Q: The target is a (2Fe-2S)-binding protein from unclassified Synechococcales.

Target sequence: MPTIKFVNEDKQVVAADGANLRFKALENGVDIYKLMGKLTNCGGYGQCATCLVEVTEGLENLSPKTAFEERKLKRKPENYRLACQALVNGPVSIKTKPGG

Starting nanobody, numbered sequentially along the chain: QVQLQESGGGLVQAGGSLRLSCAAAGRTSSIAEDGWFRQAPGKEREFVGTMIVFTGNTYYADSVKGRFIISRDNAKNTVYLQMNSLKPEDTAVYYCAADVYDYESGGSYIYWGQGTQVTVSS

Modelled complex:
Amino acid sequence: MPTIKFVNEDKQVVAADGANLRFKALENGVDIYKLMGKLTNCGGYGQCATCLVEVTEGLENLSPKTAFEERKLKRKPENYRLACQALVNGPVSIKTKPGG
Amino acid sequence: QVQLQESGGGLVQAGGSLRLSCAAAGRTSSIAEDGWFRQAPGKEREFVGTMIVFTGNTYYADSVKGRFIISRDNAKNTVYLQMNSLKPEDTAVYYCAADVYDYESGGSYIYWGQGTQVTVSS
Repeated sequence: MPTIKFVNEDKQVVAADGANLRFKALENGVDIYKLMGKLTNCGGYGQCATCLVEVTEGLENLSPKTAFEERKLKRKPENYRLACQALVNGPVSIKTKPGG
Repeated sequence: QVQLQESGGGLVQAGGSLRLSCAAAGRTSSIAEDGWFRQAPGKEREFVGTMIVFTGNTYYADSVKGRFIISRDNAKNTVYLQMNSLKPEDTAVYYCAADVYDYESGGSYIYWGQGTQVTVSS
């Protein structure tokens, strides 16, 4: 079963293959807000950072980026994902960004 | 699969208080996050505040910090927005939203209420 490491929170959790990254975070007390950022399209206001995370290890172990992620993250480094759209299929280390 | 209904809006004088309610019906055990938004005439809908259901942690827009408080009654599946020290610029239609996890797809859906009018007179 994949392990998810939440770097900023110093937490490590076990998830089933295909688990939703954001919901595993929420179930384990790692706040990843979605409603704040989804309704703001503001570059750099902090409120734009919806379920954004940085994948520090195991990027290849997440499901492929969705079309929505490709549009929203096109100015971000390749290892940035939206946690609400990433499924976990192997070991991964996650750094919450921003508001996280 | 989730229906949201706001209530508690009305007319209030500046400096007053008002509490809005958002009752959720349906498959409410899957609600992960509750949010409050508002829209003044001729303006885009703006974020007011949000709460993670599991932790109870909240986040607010700067314009309402210290004046508005989100709370939740988990037994009633109802989220509240306590609005204190109201100003005329708080006049808007207030909407609640819920982010609902779908166990079958592993994704989520955002459901919206119909809105409730809050009018703050000077």

A: Every structure and binding effect described here is computed, not measured.

Q: The first trial makes the replacements A32Y, G35T and A97I in the binder. What happens?

A: A32 and G35 in CDR1 graze target L26 and L35 respectively, and A97 in CDR3 also grazes L35. The set is predicted to impair binding, and no reliable pose emerges. All three side chains grow, so crowding is plausible. The starting design remains the baseline.

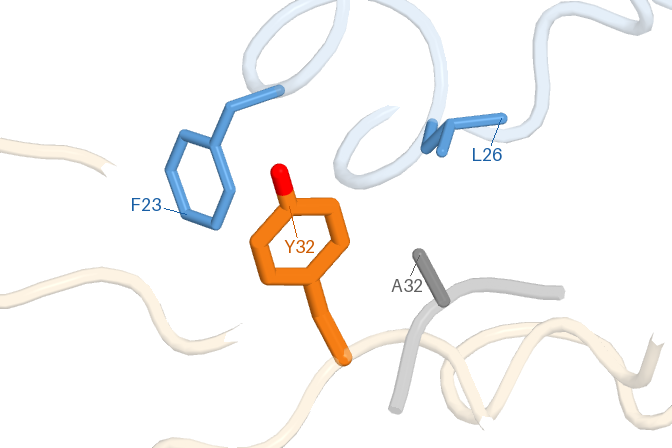
A32Y near target F23 and L26, with the old side chain gray, the new one orange and target residues blue. Only one of the repeated predictions is pictured each time, with dashes for its possible hydrogen bonds; a bond that most other predictions lack is treated as absent in the text.

Q: What about E33F, in CDR1?

A: Binder E33 forms a salt bridge with target R22, lies against Y33, K34 and L35, and hydrogen bonds to the backbone of K34 and L35. The replacement is predicted to be severely damaging, with no dependable pose. Phenylalanine can supply neither the charge nor the hydrogen bonds, which probably explains the loss.

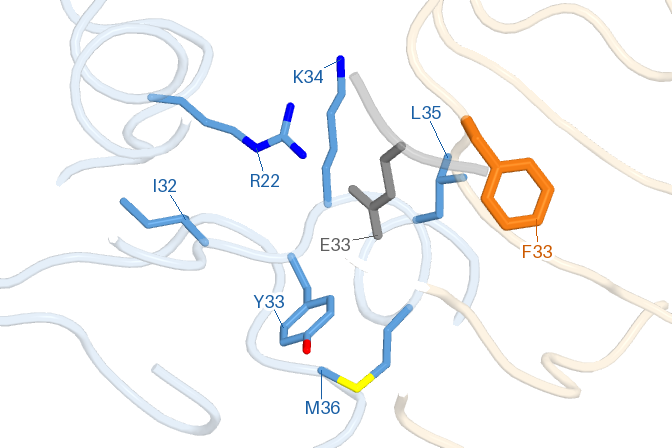
E33F laid onto the earlier pose, near target R22, K34 and L35.

Q: And T55S together with S108E?

A: T55 in CDR2 touches target G29 and D31, hydrogen bonding to the latter. S108 in CDR3 rests on target F23 and hydrogen bonds to K34. The pair is predicted to boost binding and becomes the baseline.

S55 keeps the bond to D31, while E108 contacts target R22 and C84 and forms salt bridges with R22 and K34. An acid suits this basic patch, although neither replacement is tested alone. Binder F54 also shifts from target G29 to F23.

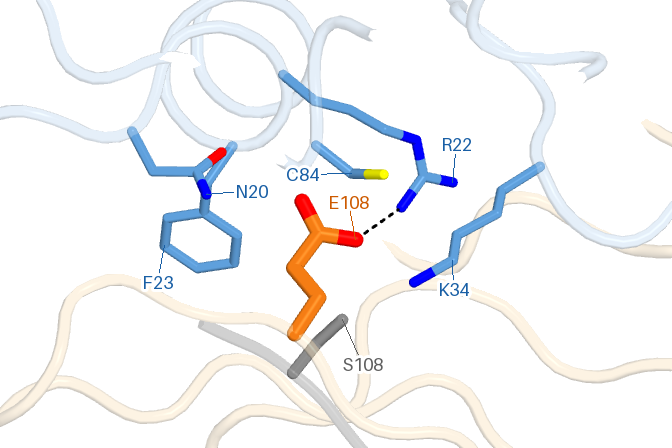
S108E among target N20, R22, F23, K34 and C84.

Q: How do S55D, N57R and E108L fare?

A: Binder S55 and N57 both hydrogen bond to target D31, and E108 pairs with R22 and K34. This variant ranks far lower and has no trustworthy pose. Aspartate may repel D31, and leucine cannot form salt bridges, but their effects cannot be separated from the arginine's.

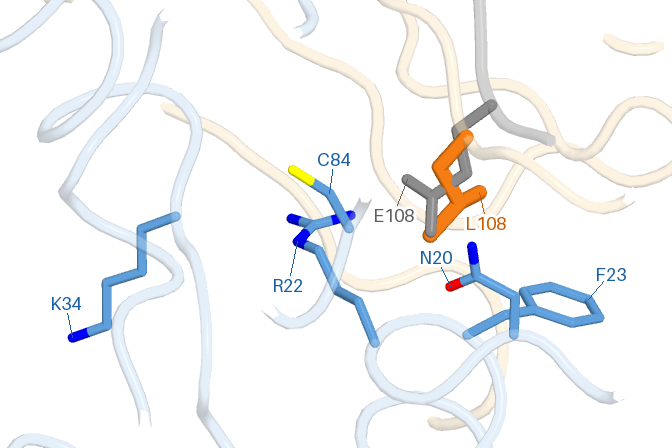
E108L near target R22, K34 and C84.

Q: What does I110T do in CDR3?

A: I110 lies against target K34 and L35. With threonine the design is more likely to bind, by the model, and this is the new baseline. T110 touches target K38 instead, and binder R45 reaches target L39, though E108 loses its salt bridge to K34. A smaller, polar side chain may sit more comfortably beside these lysines.

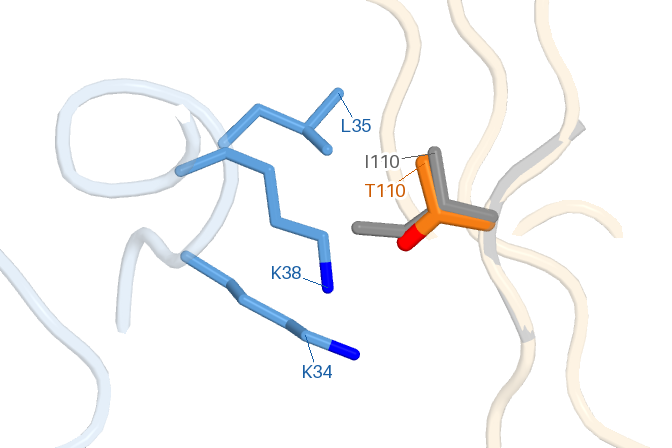
I110T beside target K34, L35 and K38.

Q: Suppose E33D is combined with I52Y.

A: Binder E33 holds target R22 and the K34–L35 backbone, while I52 in CDR2 nestles against target L26, D31 and Y33. Predicted binding is greatly diminished, with no convincing pose. Aspartate keeps the charge but may fall short of its partners, and tyrosine may be too bulky. Either could be responsible.

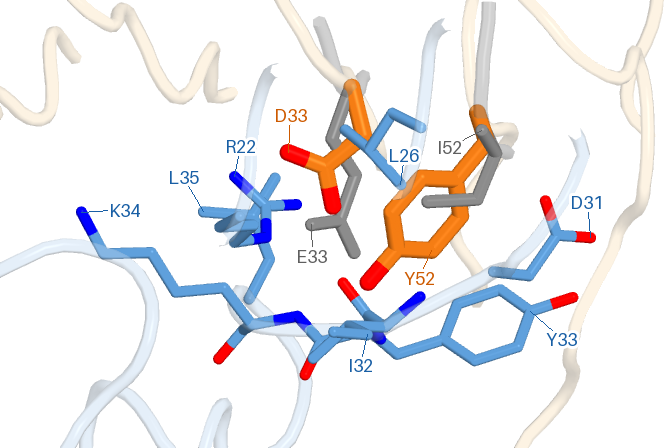
I52Y and E33D laid onto the earlier pose, near target R22, L26, D31 and Y33.

Q: What about E33Y with Y59M?

A: Alongside binder E33 and its polar network, this changes Y59 in CDR2, which leans on target Y33 and M36. The pair is predicted to impair binding severely, and the pose is uncertain. That fits the result for phenylalanine at binder position 33, so it says little about methionine at 59.

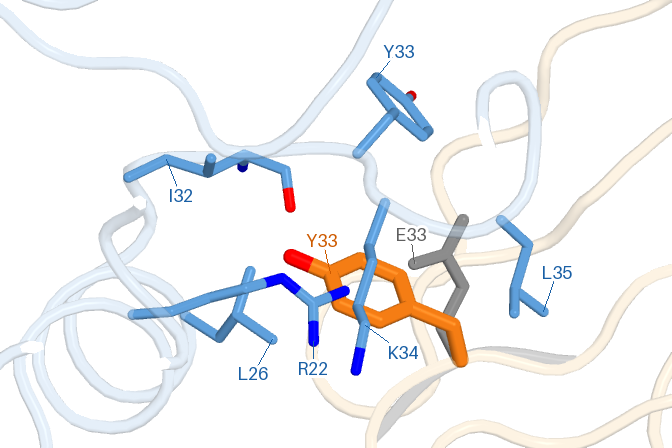
E33Y laid onto the earlier pose, near target R22, K34 and L35.

Q: And F54V alone?

A: In CDR2, F54 covers F23, L26 and E27 on a target helix. Valine ranks lower. It only brushes L26, and binder A32 and W112 lose touch with target F23 and L39 respectively, although E108 regains K34. Valine seems too small to cover the surface that the ring spans.

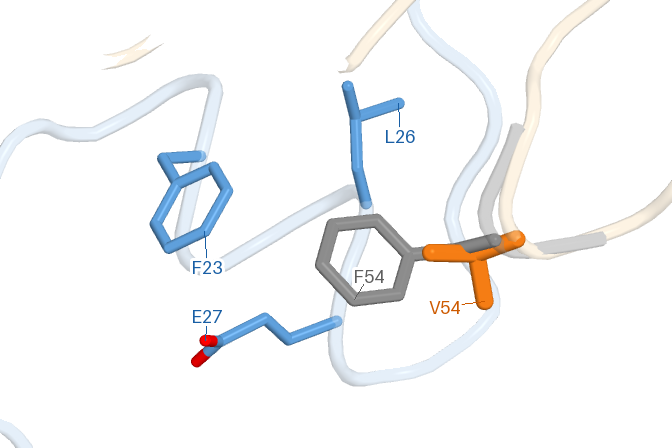
F54V facing target F23, L26 and E27.

Q: What comes of N57R, Y101H and G106W?

A: Binder N57 hydrogen bonds to target D31. In CDR3, Y101 rests on target N20 and F23, and the backbone of G106 hydrogen bonds to N20. The combination is far less likely to bind, by the model, and finds no reliable pose. Arginine or tryptophan may crowd the interface, or histidine may cover F23 poorly.

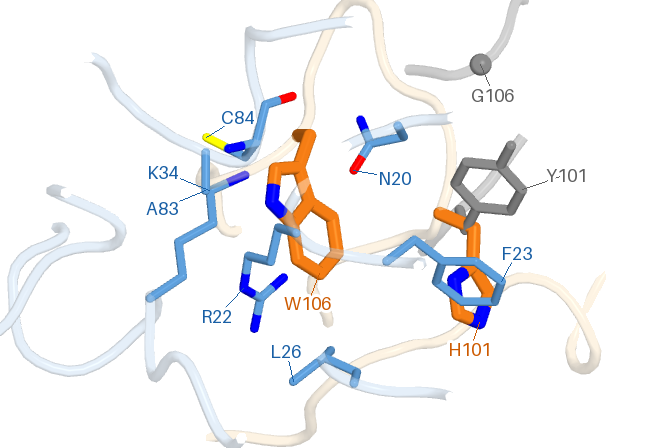
G106W and Y101H laid onto the earlier pose, near target N20, R22 and F23.

Q: How about I52N and E108A?

A: Binder I52 contacts target L26, D31 and Y33. E108 now touches target N20, R22 and C84, with a salt bridge to R22. The pair is predicted to be highly damaging.

N52 still touches L26 and hydrogen bonds to its backbone and to D31, but leaves Y33. A108 merely grazes K34, and binder F37, R45 and T110 lose contacts with target L39 or K38. New hydrogen bonds apparently cannot make up for the lost packing and salt bridge.

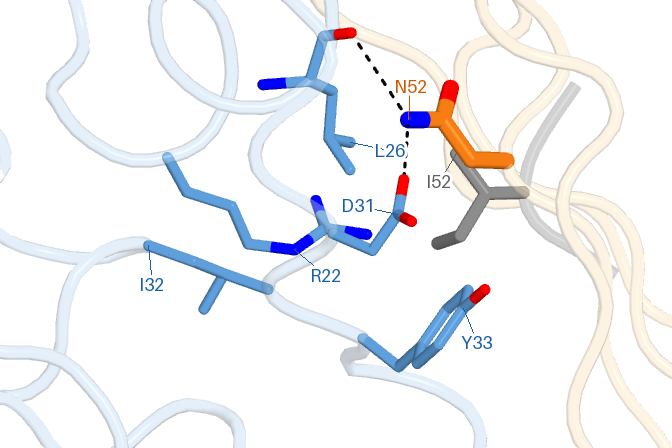
I52N near target L26, D31 and Y33.

Q: What happens with Y103E and E108H, both in CDR3?

A: Y103 touches target F23, and E108 pairs with target R22. Binding is predicted to diminish. E103 has no lasting contact, while H108 hydrogen bonds to target N20 and R22 and touches F23, K34 and C84. Despite those contacts, losing the salt bridge may matter, as may removing a ring from beside F23.

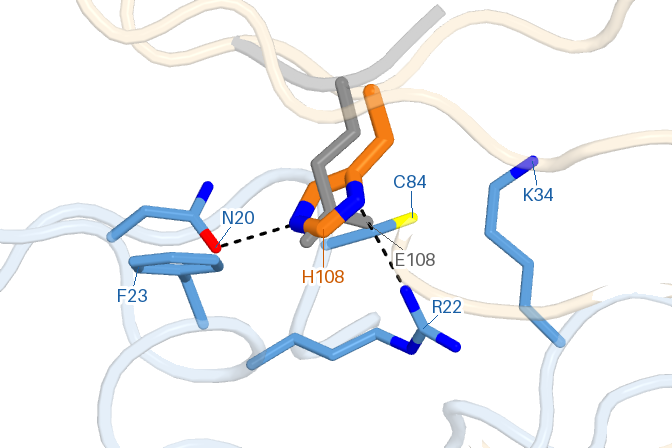
H108 from the E108H replacement, among target N20, R22, F23, K34 and C84.

Q: And T50L, in CDR2?

A: T50 sits against target Y33. Leucine ranks far lower. It touches both Y33 and M36 on the target, while binder Y59 leaves M36 and hydrogen bonds to target D31. The larger side chain may displace its neighbor, though the contacts hardly explain so large a drop.

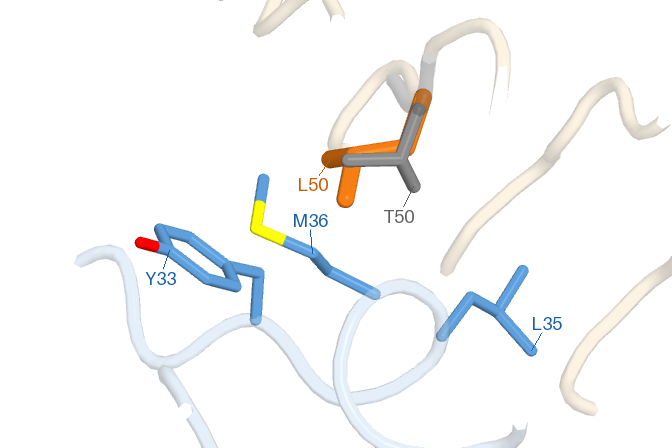
T50L near target Y33, L35 and M36.

Q: What does D99E do?

A: D99 in CDR3 forms salt bridges with target R22 and K34 and lies against K34 and L35. The replacement is predicted to impair binding. E99 keeps K34 and L35 but loses R22. The charge is unchanged, so the extra length probably misplaces the carboxylate between the basic side chains.

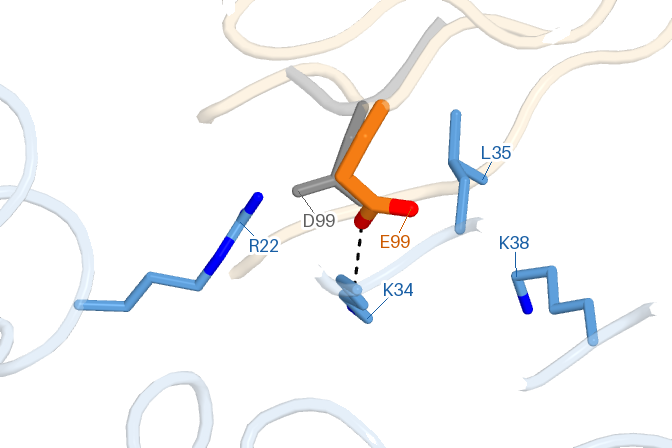
D99E near target R22, K34, L35 and K38.

Q: What about S30G, S105Y and T110I?

A: S30 in CDR1 touches target F23, S105 in CDR3 has no stable contact, and T110 touches target K38. The set ranks lower. Neither G30 nor Y105 holds on to the target, and I110 returns to target L35. This agrees with the earlier preference for threonine at 110, though the other replacements may contribute.

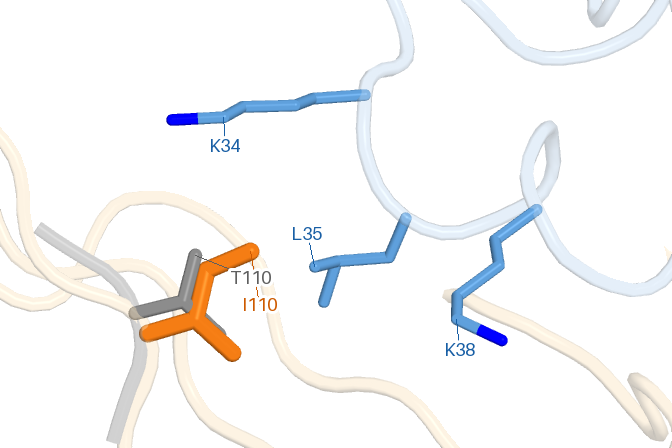
T110I beside target K34, L35 and K38.

Q: And G35K on its own?

A: Binder G35 makes only faint contact with target L35. Lysine is predicted to be very damaging, leaving no credible pose. There is probably little room here, and a positive charge would also approach the target's lysines. Faint contact need not mean free space.

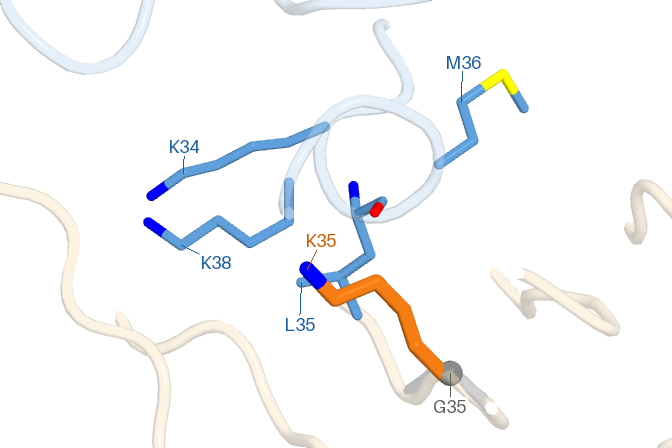
G35K laid onto the earlier pose, near target K34, L35, M36 and K38.

Q: How do F54I, N57D and D99N fare?

A: Binder F54 covers target F23, L26 and E27, N57 bonds to target D31, and D99 pairs with target R22 and K34. The variant is much less likely to bind, by the model, and its placement is uncertain. It loses a ring, puts an acid beside D31 and neutralizes a salt-bridging residue, any of which could hurt.

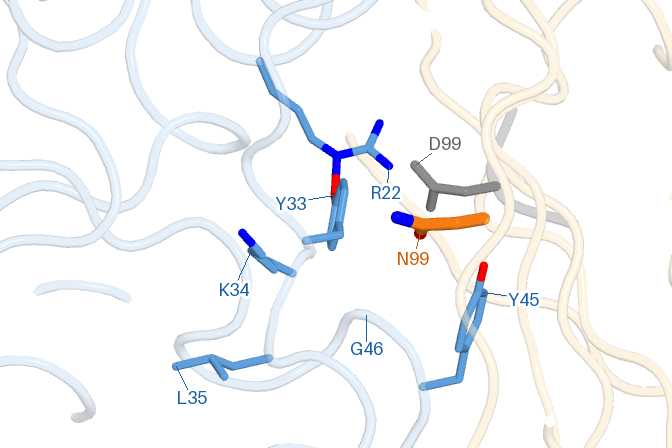
D99N near target R22, K34 and L35.

Q: What about A32S, A97S and Y101K?

A: Binder A32 now rests on target F23, A97 skims target L35, and Y101 lies on target N20 and F23. Predicted binding diminishes sharply, with no dependable pose. All three become more polar beside hydrophobic target residues, and lysine may also repel target R22. No single cause is isolated.

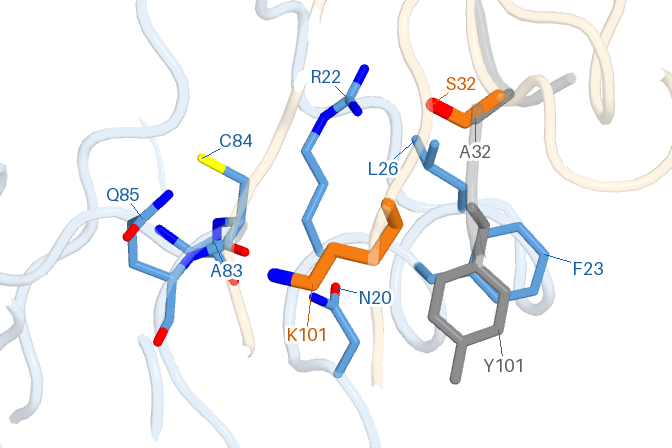
Y101K and A32S laid onto the earlier pose, near target N20, R22, F23 and L26.

Q: What does G106E do?

A: Binder G106 hydrogen bonds through its backbone to target N20. Glutamate ranks far lower. E106 has no steady contact, and binder E108 and W112 lose target N20 and L39 respectively, although E108 regains K34. The loop seems to shift away from N20, perhaps because another acid is unwelcome in an already acidic CDR3.

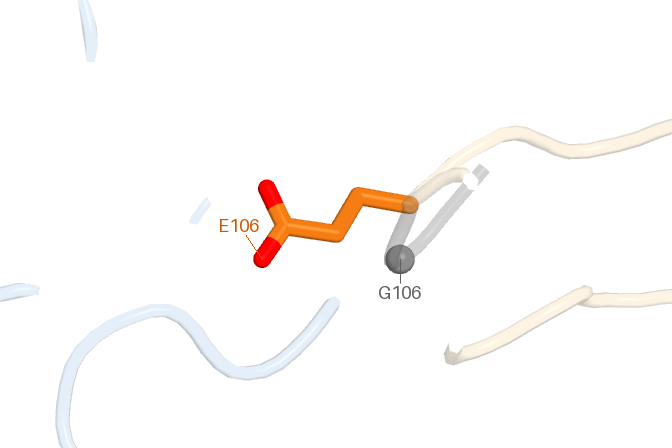
G106E, with no target residue close enough to be drawn.

Q: And I52L, F54Y and G106K together?

A: Binder I52 contacts target L26, D31 and Y33, F54 covers F23, L26 and E27, and G106 bonds to N20. The trio is predicted to be advantageous and becomes the baseline.

L52 keeps those contacts and adds target I32, while Y54 covers the same helix. K106 retains the backbone bond and reaches target G18, so glycine is not essential there. Binder F37 gains target K38, though E108 loses N20 and W112 loses L39. Closer hydrophobic fit may help, but the credit cannot be divided.

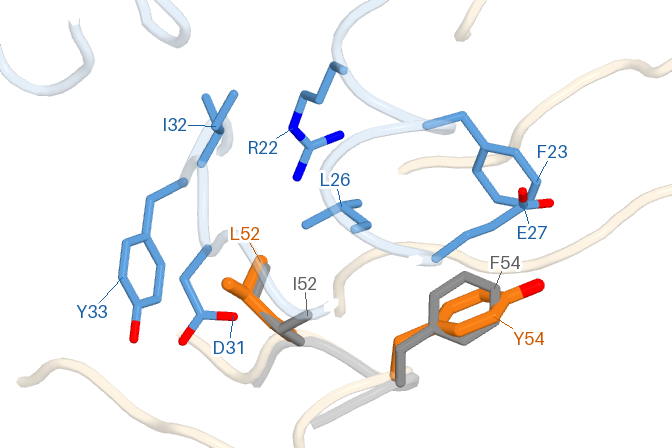
I52L and F54Y against target F23, L26, E27, D31, I32 and Y33.

Q: Which design is best overall?

A: The one carrying I52L, F54Y, T55S, G106K, S108E and I110T. It ranks far higher than the start, with a confidently predicted interface.

Final sequence: QVQLQESGGGLVQAGGSLRLSCAAAGRTSSIAEDGWFRQAPGKEREFVGTMLVYSGNTYYADSVKGRFIISRDNAKNTVYLQMNSLKPEDTAVYYCAADVYDYESKGEYTYWGQGTQVTVSS

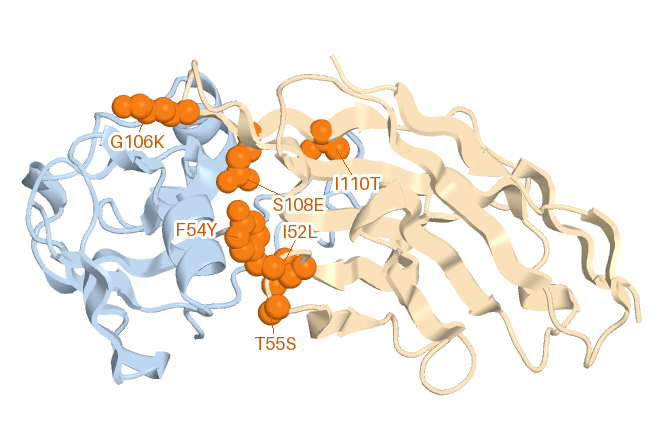
The final complex, with the target pale blue, the binder pale orange and the side chains that differ from the start as orange spheres.

Q: What does this target want from a binder?

A: The predictions favor acids of the right length around target R22 and K34: glutamate at binder 33, which also holds the target backbone, aspartate at 99 and, on less direct evidence, glutamate at 108.

They favor an aromatic ring at binder 54 over target F23 and L26, and threonine at 110 beside target K38. The best design also has leucine at 52, tyrosines at 59 and 101, small polar residues at 55 and 57 facing target D31, and a backbone bond from 106 to target N20, though these are only varied in combination or through the side chain. Framework F37, F47 and W112 cover the target's L35–L39 stretch.

The predictions argue against aromatic residues at binder 33, bulk at 35 or 50, a small side chain at 54, and glutamate at 99 or 106.